The target is the restriction system protein Mrr-like N-terminal domain-containing protein from a Candidatus Bathyarchaeota archaeon.

Target sequence: MEKRTTKPEYIEPLLNTLKKLGKTEEETLYEQTYKTIKTKLYPSDRAILPNGEPRWRYQMQHMLDGLVESGKIIKKEGKIWVNENQRS

Starting nanobody, numbered sequentially along the chain: DVQLVESGGGLVNPGGSLRLSCAASGRTVSDYAMGWFRQAPGKEREFVVAIFPEGITLDAVSLEGRFTISRDNAKNTVYLQINSLRPEDTAVYYCASEGEDDSDSGTFKSAMAYWGQGTLVTVSS

All structures and outcomes described here come from computational predictions of the interface, not from measurements.

## Trial 1: E54V and T107H

The binder substitutions E54V in CDR2 and T107H in CDR3 rank lower than the starting design, which remains the reference. E54 donates its side chain to a hydrogen bond with target T6 and lies against target T6 and P8. Valine, shorter and nonpolar, only grazes P8. Position 107 brushes target D65 as either threonine or histidine, while binder S105 loses its backbone hydrogen bond to target H62. The lost polar contacts are a plausible cause, though the substitutions cannot be judged separately.

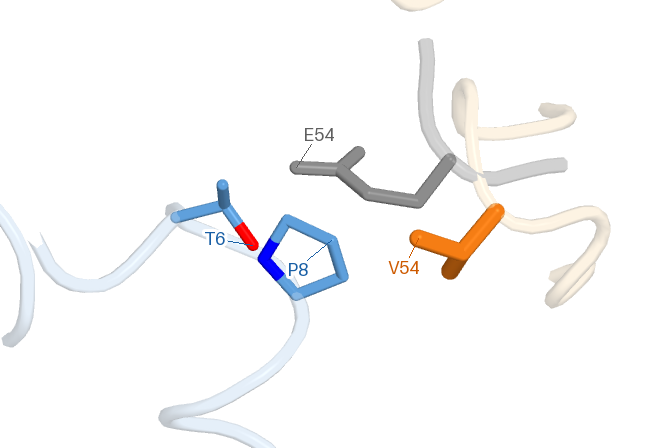
E54V beside target T6 and P8, with the old side chain in gray, the new one in orange and target residues in blue. Dashes in these pictures mark polar contacts in a single prediction; a bond that most other predictions lack is treated as absent in the text.

## Trial 2: E54K and F108L

With E54K and the CDR3 substitution F108L, the design ranks far lower. The prediction finds no reliable placement for the binder, so the new contacts are unknown. Lysine reverses the charge of the side chain that bonds to target T6, and leucine shrinks the one resting on target G66. Either could matter, and neither is kept.

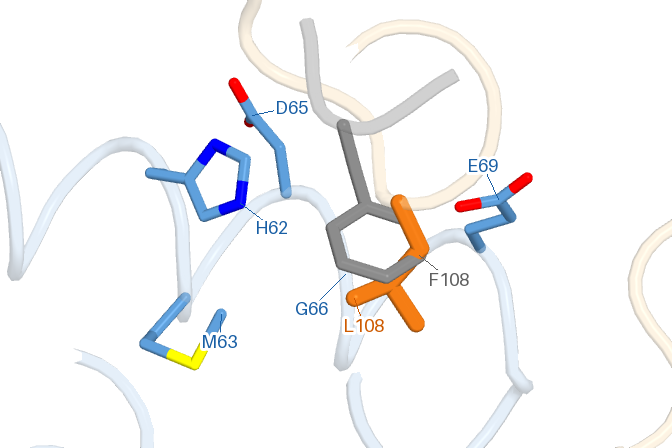
F108L with target H62, M63, D65, G66 and E69.

## Trial 3: D102R and S103L

Together, D102R and S103L in CDR3 are expected to enhance affinity. Position 102 makes only glancing contact with target Y58 before and after. Leucine at 103 keeps the serine's backbone hydrogen bond to Y58 and adds side-chain contact with target P50 and Y58. A proline ring and an aromatic ring make good partners for an aliphatic side chain, so this added packing is the likelier source of the gain. The variant becomes the reference.

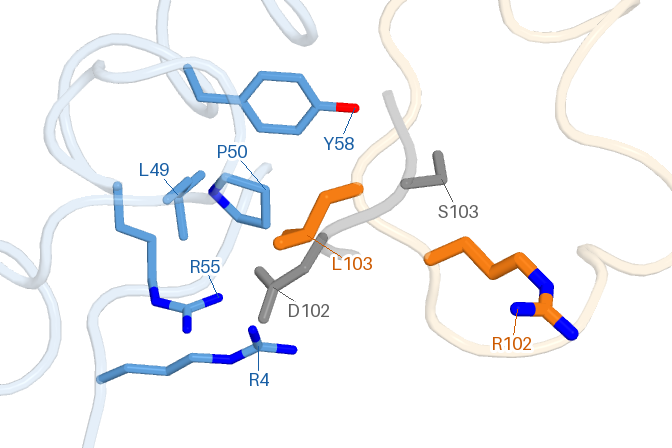
S103L and D102R with target R4, L49, P50, R55 and Y58.

## Trial 4: E100D, R102E and F108L

The modelled interaction gets stronger when E100D, R102E and F108L are combined in CDR3. Where R102 merely skims target Y58, glutamate forms salt bridges with target R4 and R55, lies along L49 and R55, and hydrogen-bonds to Q59. An acid suits this arginine-rich patch and probably drives the improvement.

Position 100 has no lasting target contact in either form. L108 gives up the phenylalanine's packing against target M63 and E69, but keeps the G66 contact and the backbone hydrogen bond to E69. Binder E54 also comes close to the like-charged target E9. All three substitutions enter the reference. Since F108L is compatible with a gain here, E54K becomes the stronger suspect in trial 2.

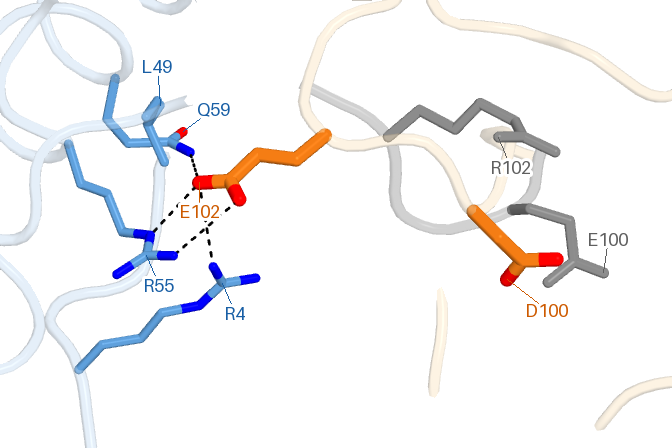
R102E and E100D with target R4, L49, R55 and Q59.

## Trial 5: S105G and K109Q

The CDR3 pair S105G and K109Q ranks higher and becomes the reference. S105 hydrogen-bonds to target Y58 and H62 and rests against H62, whereas glycine offers just a backbone hydrogen bond to Y58. Position 109 keeps its backbone bond to target E69. Elsewhere, binder E54 is no longer close to target E9, and binder L58 loses contact with target L67. The contacts do not readily explain the gain, although relief of charge repulsion or the backbone freedom of glycine may contribute.

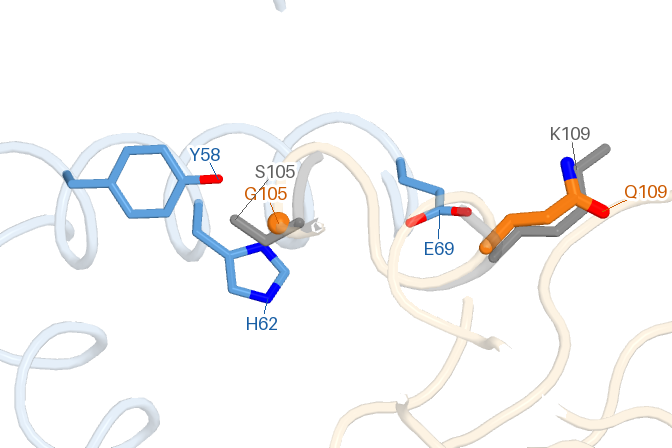
S105G and K109Q with target Y58, H62 and E69.

## Trial 6: I56V and L58K

Introducing I56V and L58K into CDR2 is expected to reduce affinity sharply, and no dependable complex emerges. In the reference, I56 sits against target P8, and L58 against target S70 and K72. Valine trims the first side chain, and lysine puts a positive charge where it could repel K72. That repulsion is a reasonable but unconfirmed explanation. The reference stands.

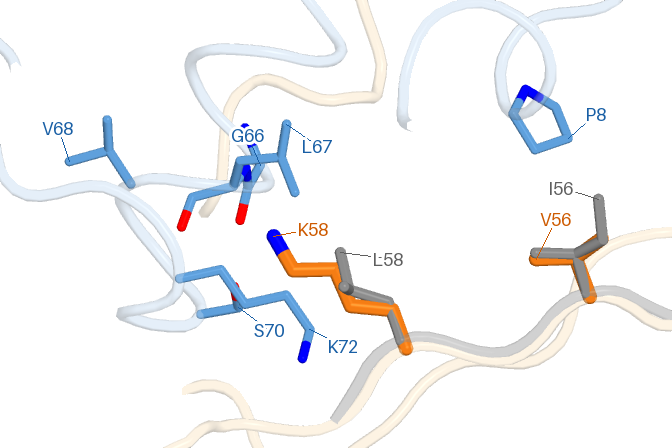
L58K and I56V, laid onto the earlier design's pose, with target P8, G66, L67, V68, S70 and K72.

## Trial 7: G106T and T107I

G106T and T107I in CDR3 make the modelled interaction much weaker. G106 forms a backbone hydrogen bond to target H62, but threonine loses it and only brushes target K7. Position 107 trades contact with target E69 for G66. Binder L58 and L108 gain some packing, yet the salt bridge from binder E98 to target K7 disappears, and binder E54 and E102 lose packing against target T6 and L49, respectively. Such scattered changes suggest that the binder has shifted, perhaps to accommodate a side chain at 106. The pair is dropped.

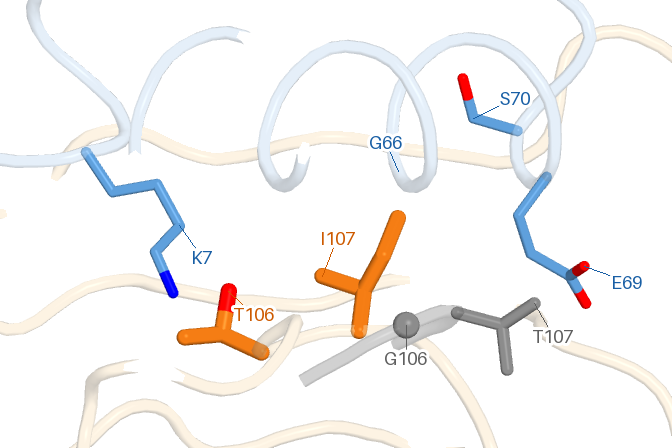
T107I and G106T with target K7, G66, E69 and S70, the old binder laid onto the new pose.

## Trial 8: E98T and G105V

A variant carrying E98T and G105V in CDR3 ranks lower than the reference and is set aside. Neutral threonine cannot replace the salt bridge between E98 and target K7, and it finds no other stable partner. V105 loses the backbone hydrogen bond to target Y58, making only faint contact with Y58 and H62. Binder F52 also loses contact with target M63, and binder E102 no longer nestles against target L49 and R55. Both the missing charge and a disturbed loop could contribute.

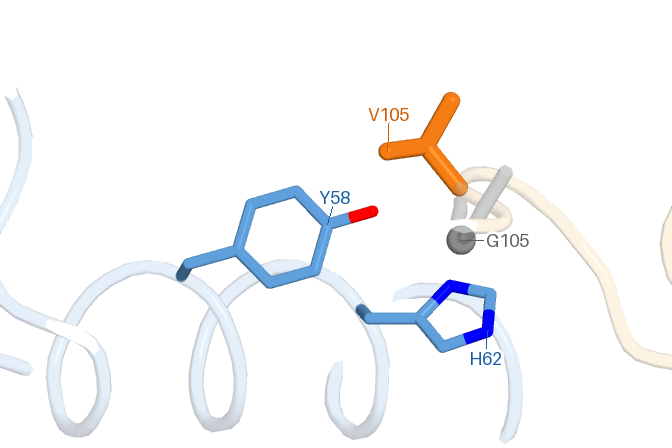
G105V with target Y58 and H62.

## Trial 9: D59W and E102Y

Combining D59W in CDR2 with E102Y in CDR3 is expected to reduce affinity greatly. Tryptophan leans on target K72 but forfeits the salt bridge between D59 and target R87. Tyrosine makes only marginal contact with target R4, R55 and Y58, in place of the glutamate's salt bridges, packing and hydrogen bond. Binder D104 gains a backbone bond to target Y58. Aromatic bulk appears to be a poor exchange for acids facing these arginines, and the reference is retained.

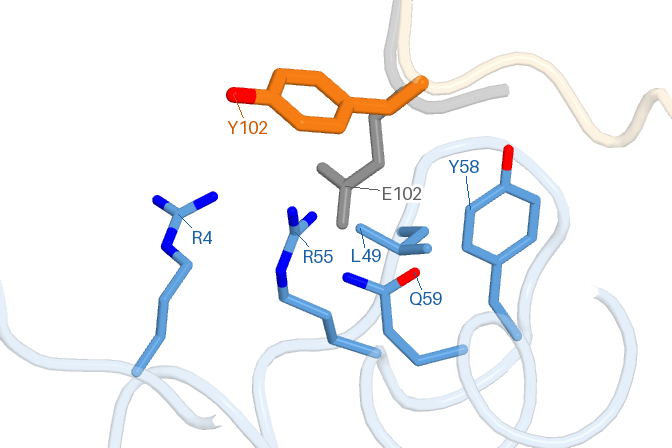
E102Y with target R4, L49, R55, Y58 and Q59.

## Trial 10: F52L, D59L and L108R

With F52L and D59L in CDR2 and L108R in CDR3, the design ranks far lower and is discarded. Its position on the target is too uncertain to interpret. In the reference, F52 covers target P8 and M63, D59 pairs with target R87, and L108 rests on target G66. The substitutions remove an aromatic ring, delete an acid and put a charge at a nonpolar contact, so there are several possible causes.

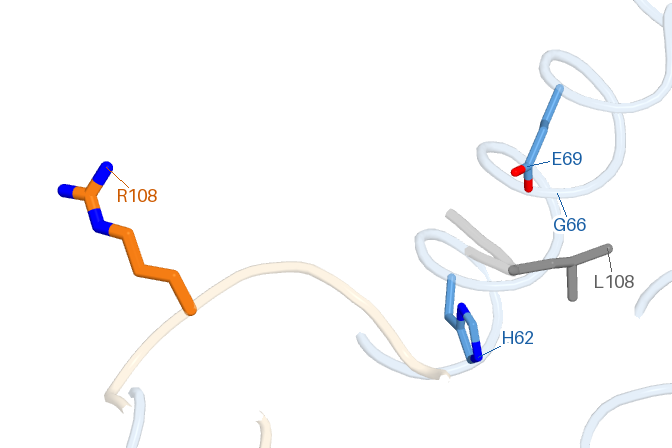
L108R, laid onto the earlier design's pose, with target H62, G66 and E69.

## Trial 11: E102D, L103Y and G106T

The modelled interaction becomes far weaker with E102D, L103Y and G106T in CDR3, and none is adopted. Aspartate preserves the salt bridges to target R4 and R55 and bonds to Q59 through a backbone contact, but this shorter acid loses the packing along L49 and R55. Y103 retains target P50 and Y58 while losing L49 and N51, which leucine reaches in the reference.

T106 keeps the backbone bond to target H62, touches Y58, Q61 and D65, and hydrogen-bonds to D65. The backbone bond from binder G105 to target Y58 gives way to one from binder D104. Retained charge pairs and new contacts are not enough here, possibly because the loop fits less well around target L49.

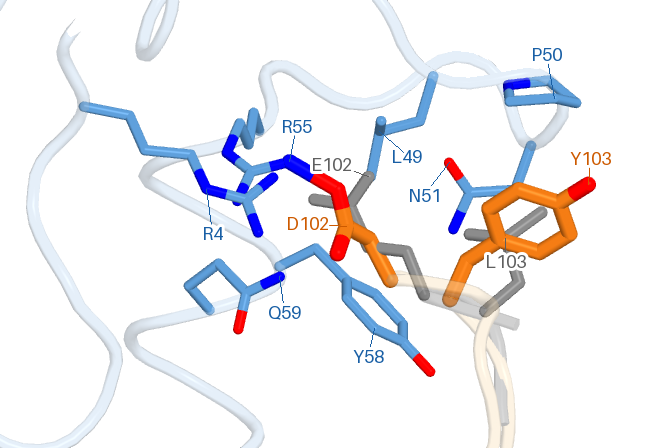
E102D and L103Y with target R4, L49, P50, N51, R55, Y58 and Q59.

## Trial 12: E54S and G106Y

E54S paired with G106Y ranks far below the reference, which is unchanged. The model cannot settle on a binding arrangement. Serine may be too short to reproduce the contacts of E54 with target T6 and P8, and tyrosine adds a large ring where the binder backbone bonds to target H62. Every replacement at either position has accompanied a loss, though always alongside another substitution.

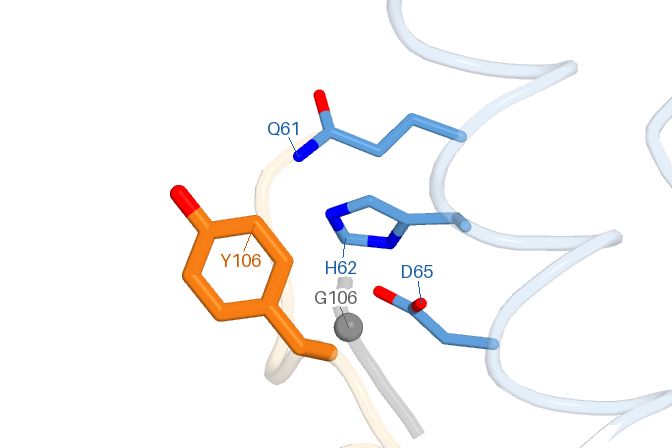
G106Y with target Q61, H62 and D65.

## Trial 13: L103I and G105I

Placing isoleucine at two CDR3 positions, L103I and G105I, is expected to reduce affinity. I103 holds the backbone bond to target Y58 but loses the leucine's packing against target L49, P50, N51 and Y58. Branching closer to the backbone may give it the wrong shape for this surface. I105 touches Y58 without the glycine's hydrogen bond. Binder E102 also loses its packing against target L49 and R55 and its bond to Q59. Both substitutions are left behind.

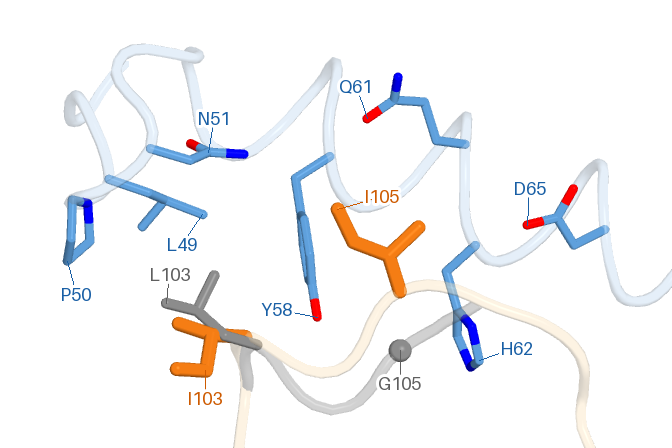
L103I and G105I with target L49, P50, N51, Y58, Q61, H62 and D65.

## Trial 14: L103Y, D104I and G105E

The neighbouring CDR3 substitutions L103Y, D104I and G105E weaken the modelled interaction and are not kept. Locally, little is lost. Y103 keeps the leucine's contacts apart from target N51, I104 gains a backbone bond to target Y58, and E105 both bonds to Y58 and lies against it. However, binder E102 again loses its packing against target L49 and R55 and its bond to Q59. That packing also disappears in trials 8 and 13, suggesting that a larger residue at 105 unsettles the loop around E102.

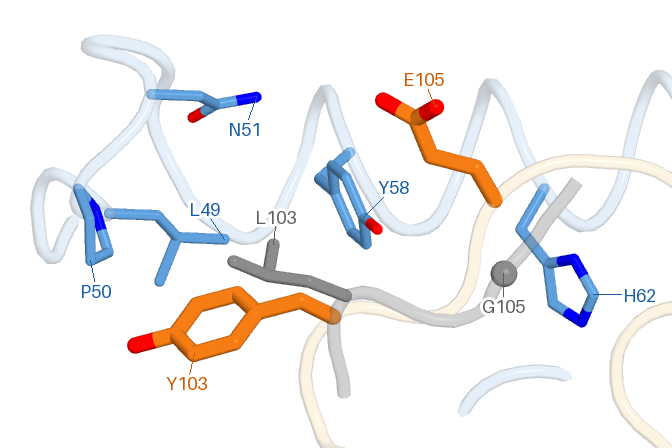
L103Y and G105E with target L49, P50, N51, Y58 and H62.

## Trial 15: L103T and L108F

A much lower rank follows L103T and L108F in CDR3, so the reference stays. Threonine retains only the backbone bond to target Y58, giving up the leucine's whole patch of side-chain contacts. F108 touches target D65 and G66, and its backbone bond moves from target E69 to D65. Because phenylalanine occupies 108 in the improved design of trial 3, the lost packing at 103 seems the likelier cause.

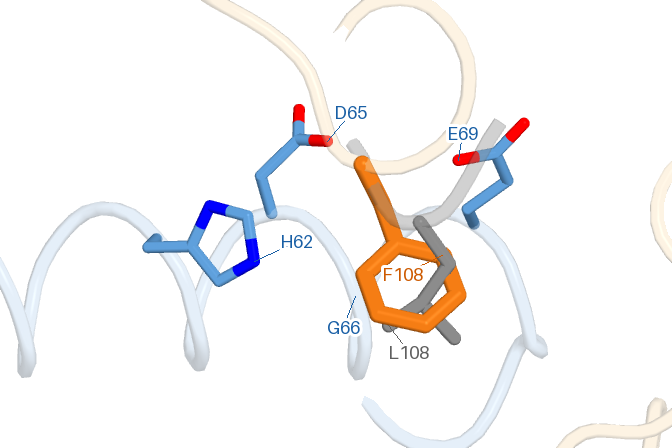
L108F with target H62, D65, G66 and E69.

## Trial 16: D59R, E102S and L103F

D59R in CDR2, together with E102S and L103F in CDR3, is expected to reduce affinity severely and yields no trustworthy binding geometry. Judging from the reference, arginine would face target R87 with a like charge, serine cannot form salt bridges with target R4 and R55, and phenylalanine reshapes the contact around target P50. Their separate effects are unknown, and none is carried forward.

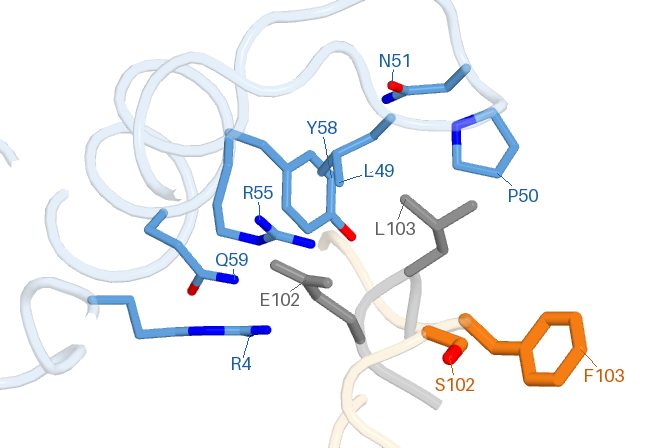
E102S and L103F, laid onto the earlier design's pose, with target R4, L49, P50, N51, R55, Y58 and Q59.

## Trial 17: F52V, E102Y and G105E

The variant with F52V in CDR2 and E102Y and G105E in CDR3 ranks far lower, leaving the reference in place. The binder cannot be positioned with confidence. Valine offers much less surface for target P8 and M63, tyrosine removes the charge facing target R4 and R55, and glutamate replaces the flexible glycine beside target Y58. The last two also appear in the weaker designs of trials 9 and 14, respectively, but no single cause can be assigned.

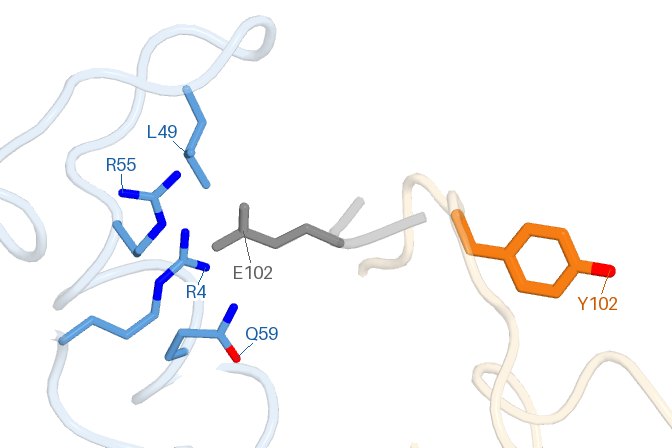
E102Y, laid onto the earlier design's pose, with target R4, L49, R55 and Q59.

## The design and its target

The best design overall is the reference established in trial 5. It differs from the start by E100D, D102E, S103L, S105G, F108L and K109Q, ranks far higher, and has a confidently predicted interface.

Final sequence: DVQLVESGGGLVNPGGSLRLSCAASGRTVSDYAMGWFRQAPGKEREFVVAIFPEGITLDAVSLEGRFTISRDNAKNTVYLQINSLRPEDTAVYYCASEGDDELDGGTLQSAMAYWGQGTLVTVSS

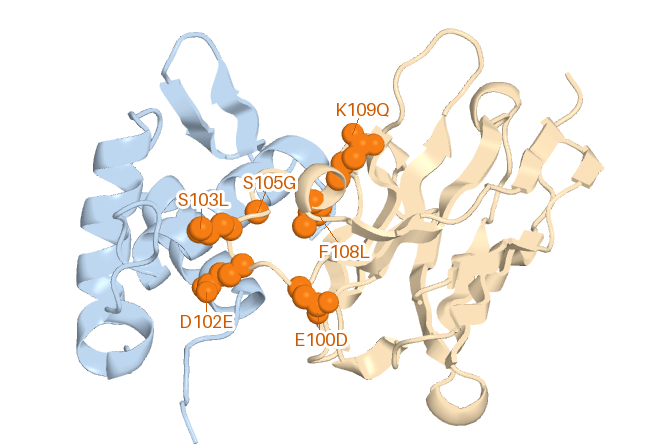
The whole final complex, with the target in pale blue, the binder in pale orange and the side chains that differ from the start as orange spheres.

The predictions favor acids opposite the target's basic residues: binder E102 at target R4 and R55, binder E98 at target K7, and binder D59 at target R87. At 102, glutamate offers the reach to lie along target L49 as well. Beside it, leucine at 103 best covers target L49, P50, N51 and Y58.

They also favor glycine at binder positions 105 and 106, whose backbones bond to target Y58 and H62. Binder L108 rests on target G66, and the backbone at 108 and 109 bonds to target E69. In CDR2, the favored arrangement has F52 and I56 against target P8, E54 bonded to target T6, and L58 against target S70 and K72. Framework residues F47 and V61, never varied, extend the contact across target E69 to K72.

The predictions argue against removing or reversing the interface acids, putting a positive charge at binder position 58, shrinking F52, replacing L103 with a β-branched or aromatic residue, and adding bulk at 105 or 106. Because every trial combines substitutions, these preferences are inferences from recurring patterns rather than isolated effects.